# Nanobody design against a 4Fe-4S Wbl-type domain-containing protein

The target was a 4Fe-4S Wbl-type domain-containing protein from Desulfobacterales.

Target sequence: MTDRKGARPFCFGKLECVFPMGSQGFRETPESCFPCIFRVECLRSAMDQVEGLTVREETVDRAYSCGVIGFWARWSKKKSLRQEMEKRHREKKSKS

Starting nanobody, numbered sequentially along the chain: EVQLVESGGGLVQAGGSLRLSCVASGITDDYYLEAWYRQPPGNERDWVATILDDLTAYADSVKGRFTVSRDNAKNTLYLQMNSLEPEDTATYYCWDYLYGIWGQGTLVTVSS

Folding the sequences together gives this model.
Amino acid sequence: MTDRKGARPFCFGKLECVFPMGSQGFRETPESCFPCIFRVECLRSAMDQVEGLTVREETVDRAYSCGVIGFWARWSKKKSLRQEMEKRHREKKSKS
Amino acid sequence: EVQLVESGGGLVQAGGSLRLSCVASGITDDYYLEAWYRQPPGNERDWVATILDDLTAYADSVKGRFTVSRDNAKNTLYLQMNSLEPEDTATYYCWDYLYGIWGQGTLVTVSS
Repeated sequence: MTDRKGARPFCFGKLECVFPMGSQGFRETPESCFPCIFRVECLRSAMDQVEGLTVREETVDRAYSCGVIGFWARWSKKKSLRQEMEKRHREKKSKS
Repeated sequence: EVQLVESGGGLVQAGGSLRLSCVASGITDDYYLEAWYRQPPGNERDWVATILDDLTAYADSVKGRFTVSRDNAKNTLYLQMNSLEPEDTATYYCWDYLYGIWGQGTLVTVSS
């Protein structure tokens, strides 16, 4: 887990470590993360990266499969998210 | 300090409806990522539904019966529960992922 004040664990900010897919088909906070002193900053870091847009896309798909939104709303939301992902990938490459 | 307070639980007959509320204070984020969980007697907490801004997701056991929503002006998360079944009996908790906090819970009992 954490090994020292100020030191971040190896799992910090990694979406698949701190917000993995749960058994019911949506992402959940693992039980091991609840006592972690970095859990809030860690999840915020993961969600603020391009991988966080993937979570939003998954949520759109889940809303569609649950009948909350229709085909066209799903398509529109996913298009917007994919455009944002491509924008972030271009910006990341140009700054590296 | 951010706090979550659940309310609206009670005793209801199978087939009935309840609406739960979760009032948040001190939240100032640009977007909201919150969930309802429930803990049946003698069991661990199970995920029920998540809201990410205007997007929602539901556990298979509740889809079509439960609706999660948020009134951002009131900082209040809602769970509308319809067609309740005895298996829905649990203490219901709201959870805010971005602040990492739980509410204290509200008990829902569904009698057959």

Every structure and binding outcome described here was computed, and none was measured.

## Step 1: Tyr97Phe

After Tyr97Phe in CDR3, predicted binding remained comparable to that of the starting nanobody. Tyr97 had rested against the target's Phe19 and Leu43. Phe97, which lacks only the hydroxyl, lay against target Arg62, Ala63, Cys66 and Val68, with a backbone hydrogen bond to Arg62. The whole binder had adopted a different pose, so this said little about the hydroxyl's local role. The starting sequence remained the working design.

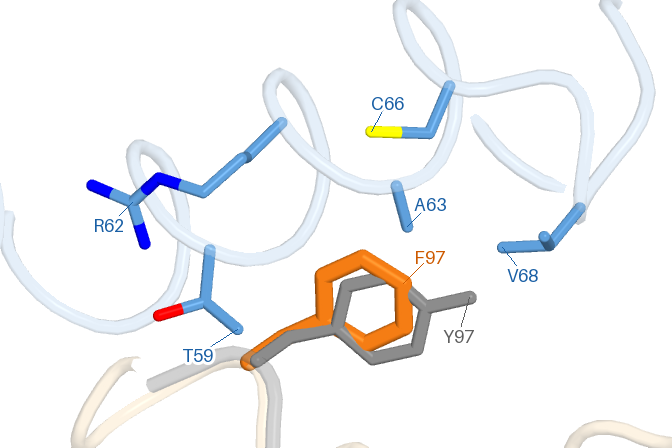
Tyr97Phe near target Arg62, Ala63, Cys66 and Val68, with the old binder laid onto the new pose, the old side chain gray, the new one orange and target residues blue. Only one of the repeated predictions is pictured each time, with dashes for its possible hydrogen bonds; the text follows the consensus of the predictions, so the two can differ.

## Step 2: Leu33Ile

In silico, the Leu33Ile variant's affinity was on par with the working design's. Leu33, in CDR1, had sat against the target's hydrophobic Phe19 and Met47, whereas isoleucine, which branches closer to the backbone, only grazed Phe19. Binder Tyr58 also lost contact with target Cys66, and binder Gly100 lost its backbone hydrogen bond to target Arg39. These losses carried no evident cost, and the swap was not kept.

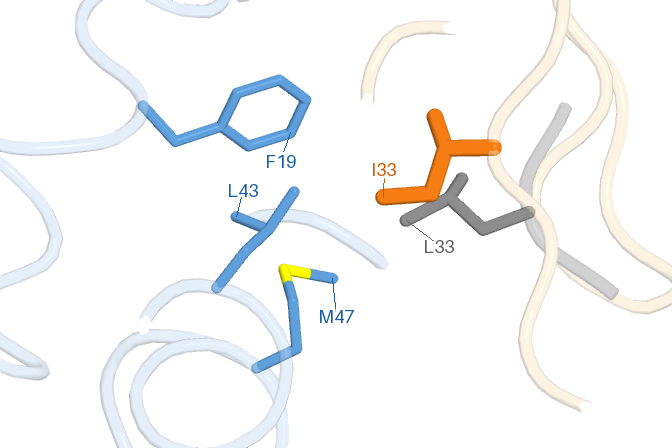
Leu33Ile beside target Phe19, Leu43 and Met47.

## Step 3: Asp54Glu

The Asp54Glu variant's modelled grip on the target was no tighter or looser than before. Both acids formed a salt bridge from CDR2 to the target's Lys77, although binder Tyr58 lost contact with target Cys66 in the variant. The flexible lysine could presumably accommodate either side-chain length. Asp54 stayed.

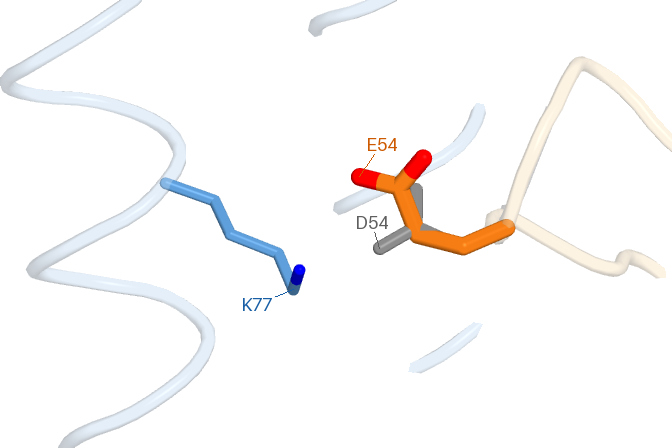
Asp54Glu beside target Lys77.

## Step 4: Leu98Met/Gly100Met

Under Leu98Met/Gly100Met, both in CDR3, predicted affinity went up. Leu98 had touched the target's Arg44, and Met98 extended that contact to Leu43 and Met47. Gly100 had offered only a backbone hydrogen bond to target Arg39, while Met100 lay against target Thr29, Cys33, Phe34 and Arg39. Binder Tyr31 also gained a hydrogen bond to target Asp48, and binder Tyr99 settled against target Val40.

Methionine is long, flexible and nonpolar, which suits an uneven surface of hydrophobic groups and arginine stems. Broader coverage of that surface probably explained the gain, though this step could not divide the credit between the swaps. The pair was carried into the working design.

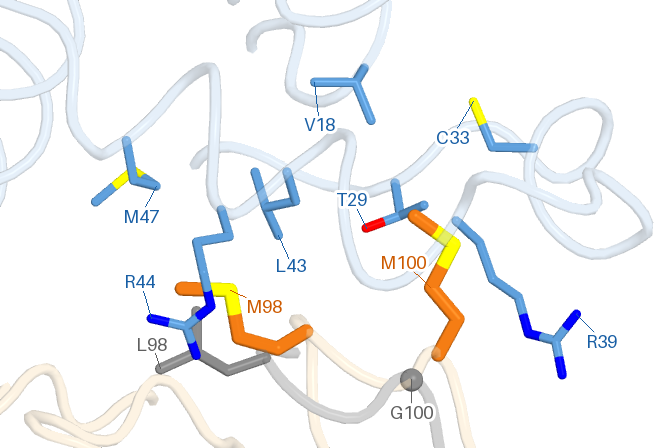
Leu98Met/Gly100Met among target Thr29, Cys33, Arg39, Leu43, Arg44 and Met47.

## Step 5: Leu52Tyr/Tyr97Trp

With Leu52Tyr/Tyr97Trp, the binder was predicted to hold the target far more loosely. Leu52 in CDR2 had contacted the target's Met47 and Arg56, and Tyr97 in CDR3 had contacted its Phe19. The variant could not be placed on the target with confidence, so its contacts could not be interpreted. Both swaps added bulk at the interface, making crowding plausible, but either or both could have been responsible. Neither was kept.

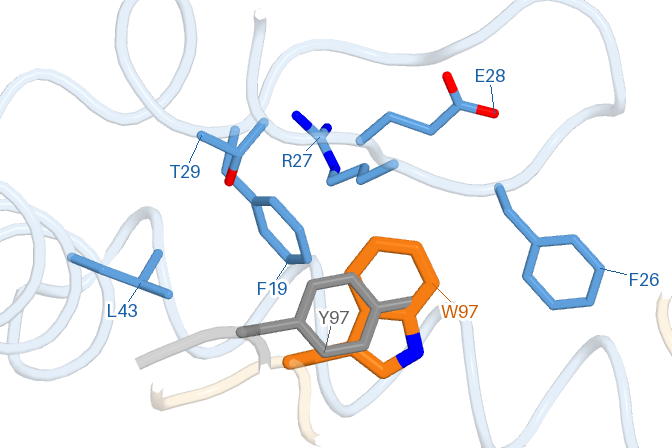
The Tyr97Trp swap of this pair, with target Phe19, Phe26, Arg27, Glu28, Thr29 and Leu43.

## Step 6: Tyr31Thr/Tyr97Val

Tyr31Thr/Tyr97Val was expected to leave the strength of the complex about unchanged. In CDR1, Tyr31's hydrogen bond to the target's Asp48 disappeared, and Thr31 found no lasting partner. Val97 still touched target Phe19, as tyrosine had.

Small shifts followed elsewhere. Binder Leu52 traded target Met47 for Thr59, binder Met100 reached target Leu43, and binder Trp47 and Leu55 lost their packing on target Gln24 and Arg56, respectively. Neither tyrosine appeared essential, unless the changes offset each other. The working design kept both.

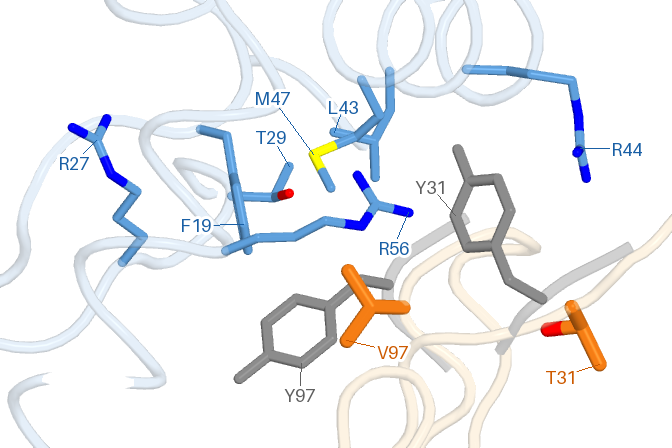
Tyr31Thr/Tyr97Val with nearby target residues including Phe19, Leu43, Arg44, Met47 and Arg56.

## Step 7: Tyr99Asn

Computed binding after Tyr99Asn in CDR3 remained comparable. The tyrosine had leaned on the target's Val40, while the smaller, polar asparagine only brushed Val40 and Arg44. Binder Met100 exchanged target Cys33 for Leu43, binder Leu52 left target Met47, and binder Tyr31 lost its hydrogen bond to target Asp48. The ring at position 99 seemed dispensable, but asparagine made no firm contact in its place and was not adopted here.

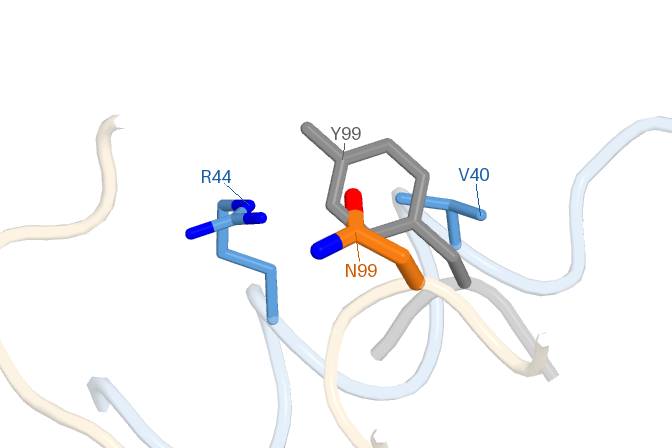
Tyr99Asn beside target Val40 and Arg44.

## Step 8: Tyr31Phe

In silico, the Tyr31Phe variant's affinity matched the working design's. Removing the hydroxyl removed the hydrogen bond to the target's Asp48, and Phe31 made no consistent contact. The salt bridge to target Arg44 passed from binder Asp29 to Asp30, and binder Leu52 picked up target Val55. Together with step 6, this suggested that Tyr31's hydrogen bond contributed little. The swap was set aside.

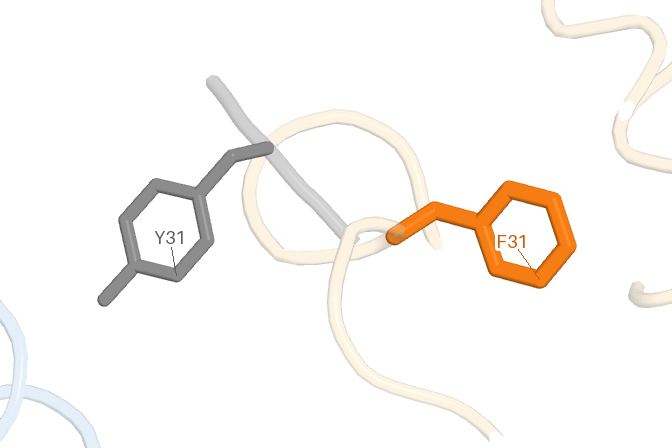
Tyr31Phe, with the old binder laid onto the new pose and no target residue close enough to be drawn.

## Step 9: Tyr58Arg

The Tyr58Arg variant's predicted grip was about as tight as before. Like tyrosine, arginine at this CDR2 position made a backbone hydrogen bond to the target's Arg62 and touched its Val68. It also packed against target Cys66 and hydrogen-bonded to that residue's backbone. Binder Lys63 bonded to the backbone of target Ser65, and binder Leu52 reached target Val55.

The extra contacts brought no net benefit, perhaps because exposed polar groups are already well satisfied by water. Tyr58 stayed.

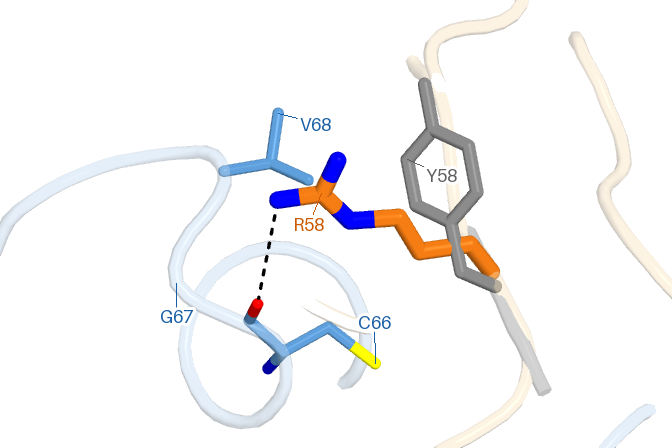
Tyr58Arg beside target Cys66, Gly67 and Val68.

## Step 10: Thr56Ile

Under Thr56Ile in CDR2, computed affinity held steady. Threonine and isoleucine alike only skimmed the target's Thr59, Ala63 and Val68, and in the variant binder Met98 lost contact with target Met47. The position probably lay too far from the surface for added hydrophobicity to help. The working design was unchanged.

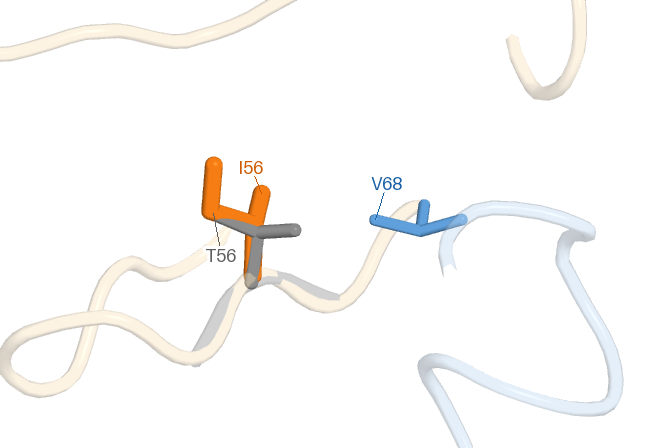
Thr56Ile near target Val68.

## Step 11: Leu55Val

With Leu55Val in CDR2, the binder was predicted to hold the target more tightly. Leucine had contacted the target's Arg56, Thr59, Val60 and Lys77. Valine gave up Arg56 but kept the others, and binder Leu52 gained contact with target Thr59. The shorter side chain may have let CDR2 seat more comfortably against this helical surface while remaining nonpolar. Val55 joined the two methionines in the working design.

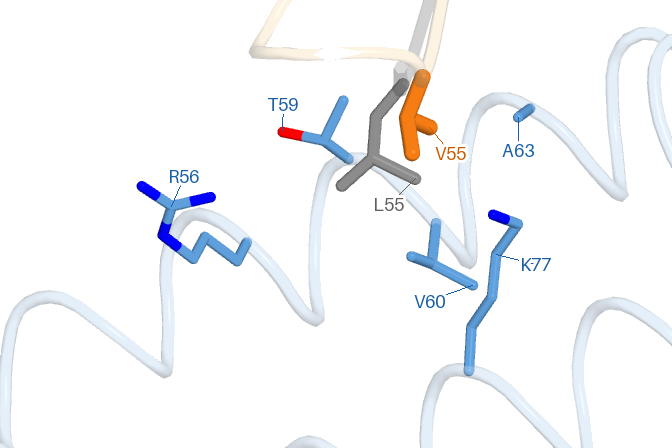
Leu55Val among target Arg56, Thr59, Val60, Ala63 and Lys77.

## Step 12: Tyr31Leu/Asp53Tyr

Tyr31Leu/Asp53Tyr was expected to weaken the complex greatly. By now Tyr31 made only glancing contact with the target's Arg44, Met47, Asp48 and Arg56, and Leu31 made none that persisted. In CDR2, Asp53 had formed a salt bridge with target Arg56, which Tyr53 could only lie against. Binder Tyr58 also lost contact with target Cys66.

Since position 31 had tolerated threonine and phenylalanine, the lost charge pair was the likelier cause, although Asp53Tyr was never tried alone. Both swaps were dropped.

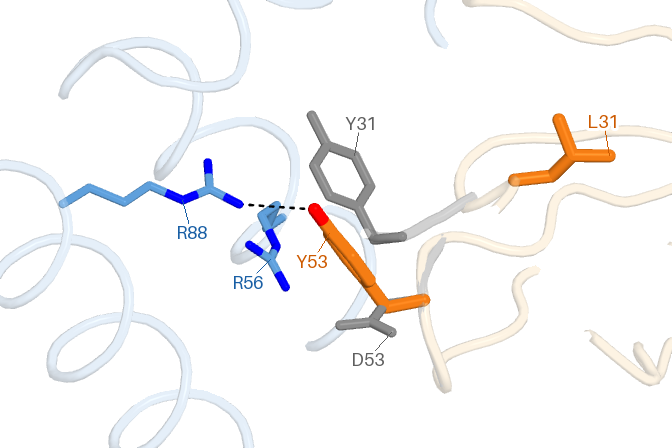
Tyr31Leu/Asp53Tyr with target Arg56 and Arg88, the old binder laid onto the new pose.

## Step 13: Leu33Ile

When Leu33Ile was tried on the current working design, predicted binding deteriorated sharply. Leucine had bridged the target's Phe19 and Met47, but isoleucine kept only Met47, and binder Met98 lost its own contact with that residue.

The same swap had reduced packing in step 2 without penalty, so these contacts did not fully explain the drop. The intervening swaps may have left the interface less tolerant of a change in shape here. Leu33 was retained.

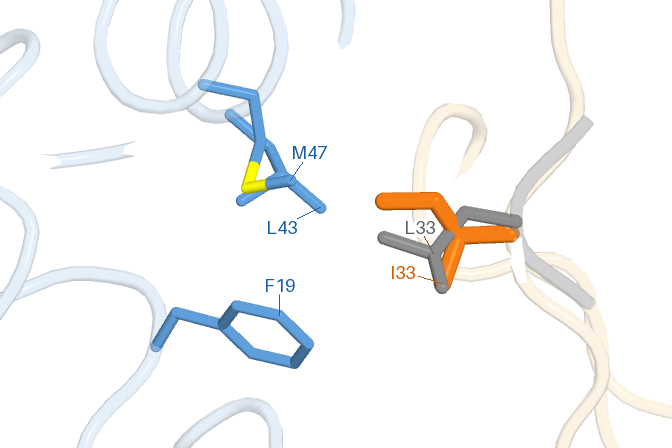
Leu33Ile in the Met98/Met100/Val55 binder, beside target Phe19, Leu43 and Met47.

## Step 14: Tyr99Asn

In silico, the affinity of Tyr99Asn, now tried with Val55 present, improved over the working design's. Asn99 gave up tyrosine's contact with the target's Val40 and hydrogen-bonded to its Arg44, as did the backbone of binder Met98. Framework Tyr37 of the binder gained packing and a hydrogen bond with target Glu28. Meanwhile, binder Met98 left target Leu43 and Met47, and binder Met100 left target Cys33.

An amide oxygen is a good acceptor for arginine. These hydrogen bonds had not formed in step 7, which may explain the different outcome, though how the distant Val55 might have enabled them was unclear. Asn99 was carried forward.

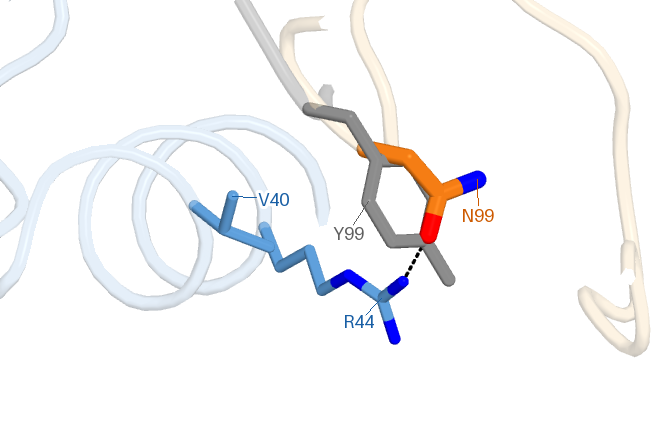
Tyr99Asn in the binder carrying Val55, beside target Val40 and Arg44.

## Step 15: Asp54Ser

The Asp54Ser variant's modelled grip was far looser than before. Aspartate had paired with the target's Lys77, and with the short, neutral serine no reliable binding arrangement emerged. Because glutamate had preserved both the salt bridge and predicted binding in step 3, negative charge appeared to be what this position needed. Asp54 stayed.

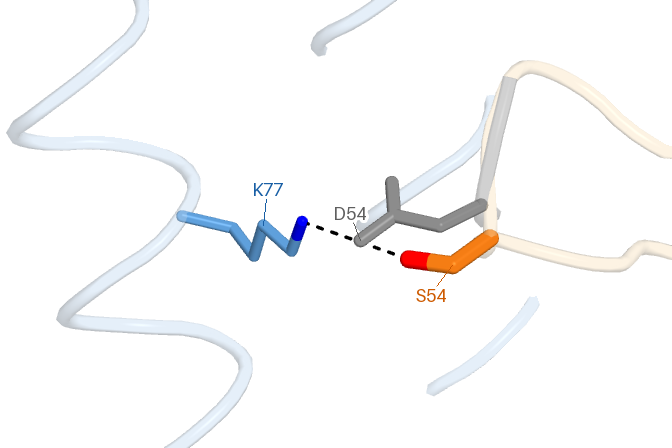
Asp54Ser with target Lys77.

## Step 16: Trp95Leu

Under Trp95Leu, at the base of CDR3, predicted affinity went up. Both side chains sat against the target's Phe34, and the contact gained was a backbone hydrogen bond from binder Met100 to target Arg39. Leucine may have preserved the hydrophobic contact while giving CDR3 room to settle. Leu95 entered the working design.

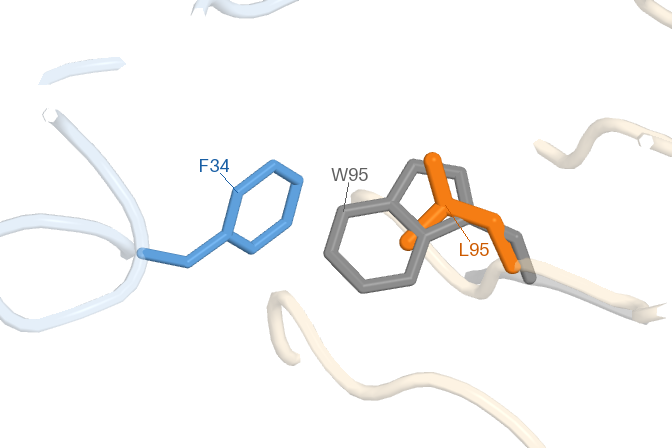
Trp95Leu against target Phe34.

## Step 17: Met100Gly

With Met100Gly, which restored the starting residue, the binder was predicted to hold the target far more loosely. Met100 had covered the target's Thr29, Phe34, Arg39, Val40 and Leu43, with a backbone hydrogen bond to Arg39. Glycine merely grazed target Val40, Leu43 and Arg44, and the pose shifted.

Binder Leu33 lost target Phe19, and binder Trp47 lost its backbone hydrogen bond to target Gln24. Binder Tyr37 moved its hydrogen bond from target Glu28 to the backbone of Arg27, and binder Tyr31 gained one to target Arg56. This single swap suggested that Met100 anchored the pose, though it did not establish what Met98 had contributed in step 4. Met100 was retained.

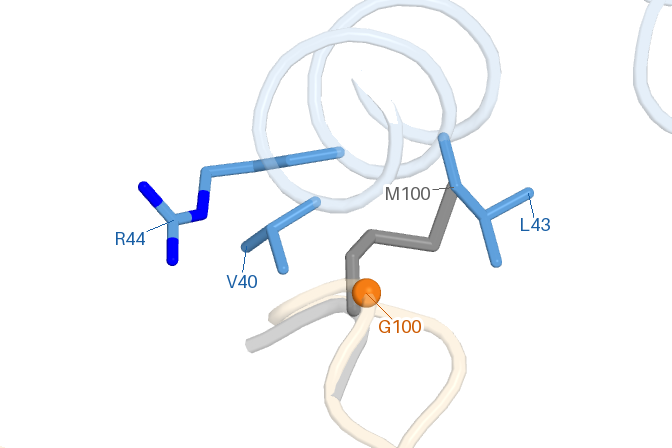
Met100Gly near target Val40, Leu43 and Arg44, with the old binder laid onto the new pose.

## The resulting design

The best design overall came from step 16 and carried Leu55Val/Trp95Leu/Leu98Met/Tyr99Asn/Gly100Met. Its predicted binding was far better than the starting nanobody's, and its interface was modelled with confidence.

Final sequence: EVQLVESGGGLVQAGGSLRLSCVASGITDDYYLEAWYRQPPGNERDWVATILDDVTAYADSVKGRFTVSRDNAKNTLYLQMNSLEPEDTATYYCLDYMNMIWGQGTLVTVSS

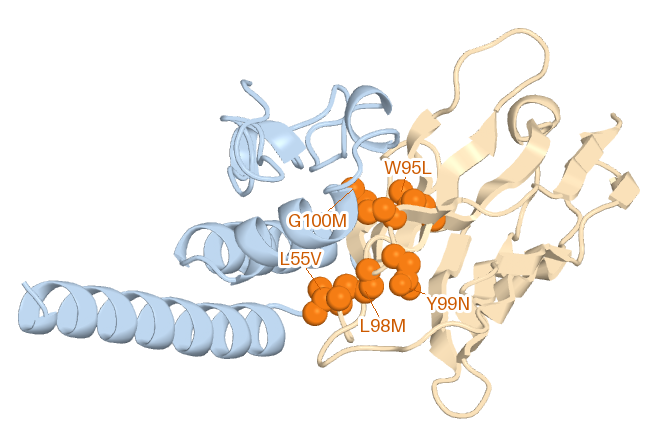
The whole final complex, with the target pale blue, the binder pale orange and side chains that differ from the start as orange spheres.

## What the predictions favored

In CDR3, the predictions favored methionine at position 100, spread over the target's Thr29, Phe34, Arg39, Val40 and Leu43. Leucine was preferred to tryptophan at binder position 95, against target Phe34. Asparagine at binder position 99 helped when it hydrogen-bonded to target Arg44. Binder Met98 was never tested alone.

In CDR2, they favored an acid at position 54 for the target's Lys77, probably another at 53 for its Arg56, and a compact valine at 55 against its Thr59 and Val60. In CDR1, the improved binder needed leucine rather than isoleucine at 33, beside target Phe19.

Other contacts in the final model were never varied directly. Binder Trp47, Thr50 and Ala57 gathered around target Phe26, binder Trp102 touched target Phe34, and binder Tyr37 bonded to target Glu28. Binder Asp29 and Asp60 formed salt bridges with target Arg44 and Arg62, respectively.

The predictions argued against removing the CDR2 acids, cutting binder position 100 back to glycine, or enlarging 52 and 97 together. The swaps tried at binder positions 31, 56 and 58 offered no gain. Neutral swaps deserved retesting after the working design changed, since Leu33Ile later proved harmful in the models and Tyr99Asn helpful.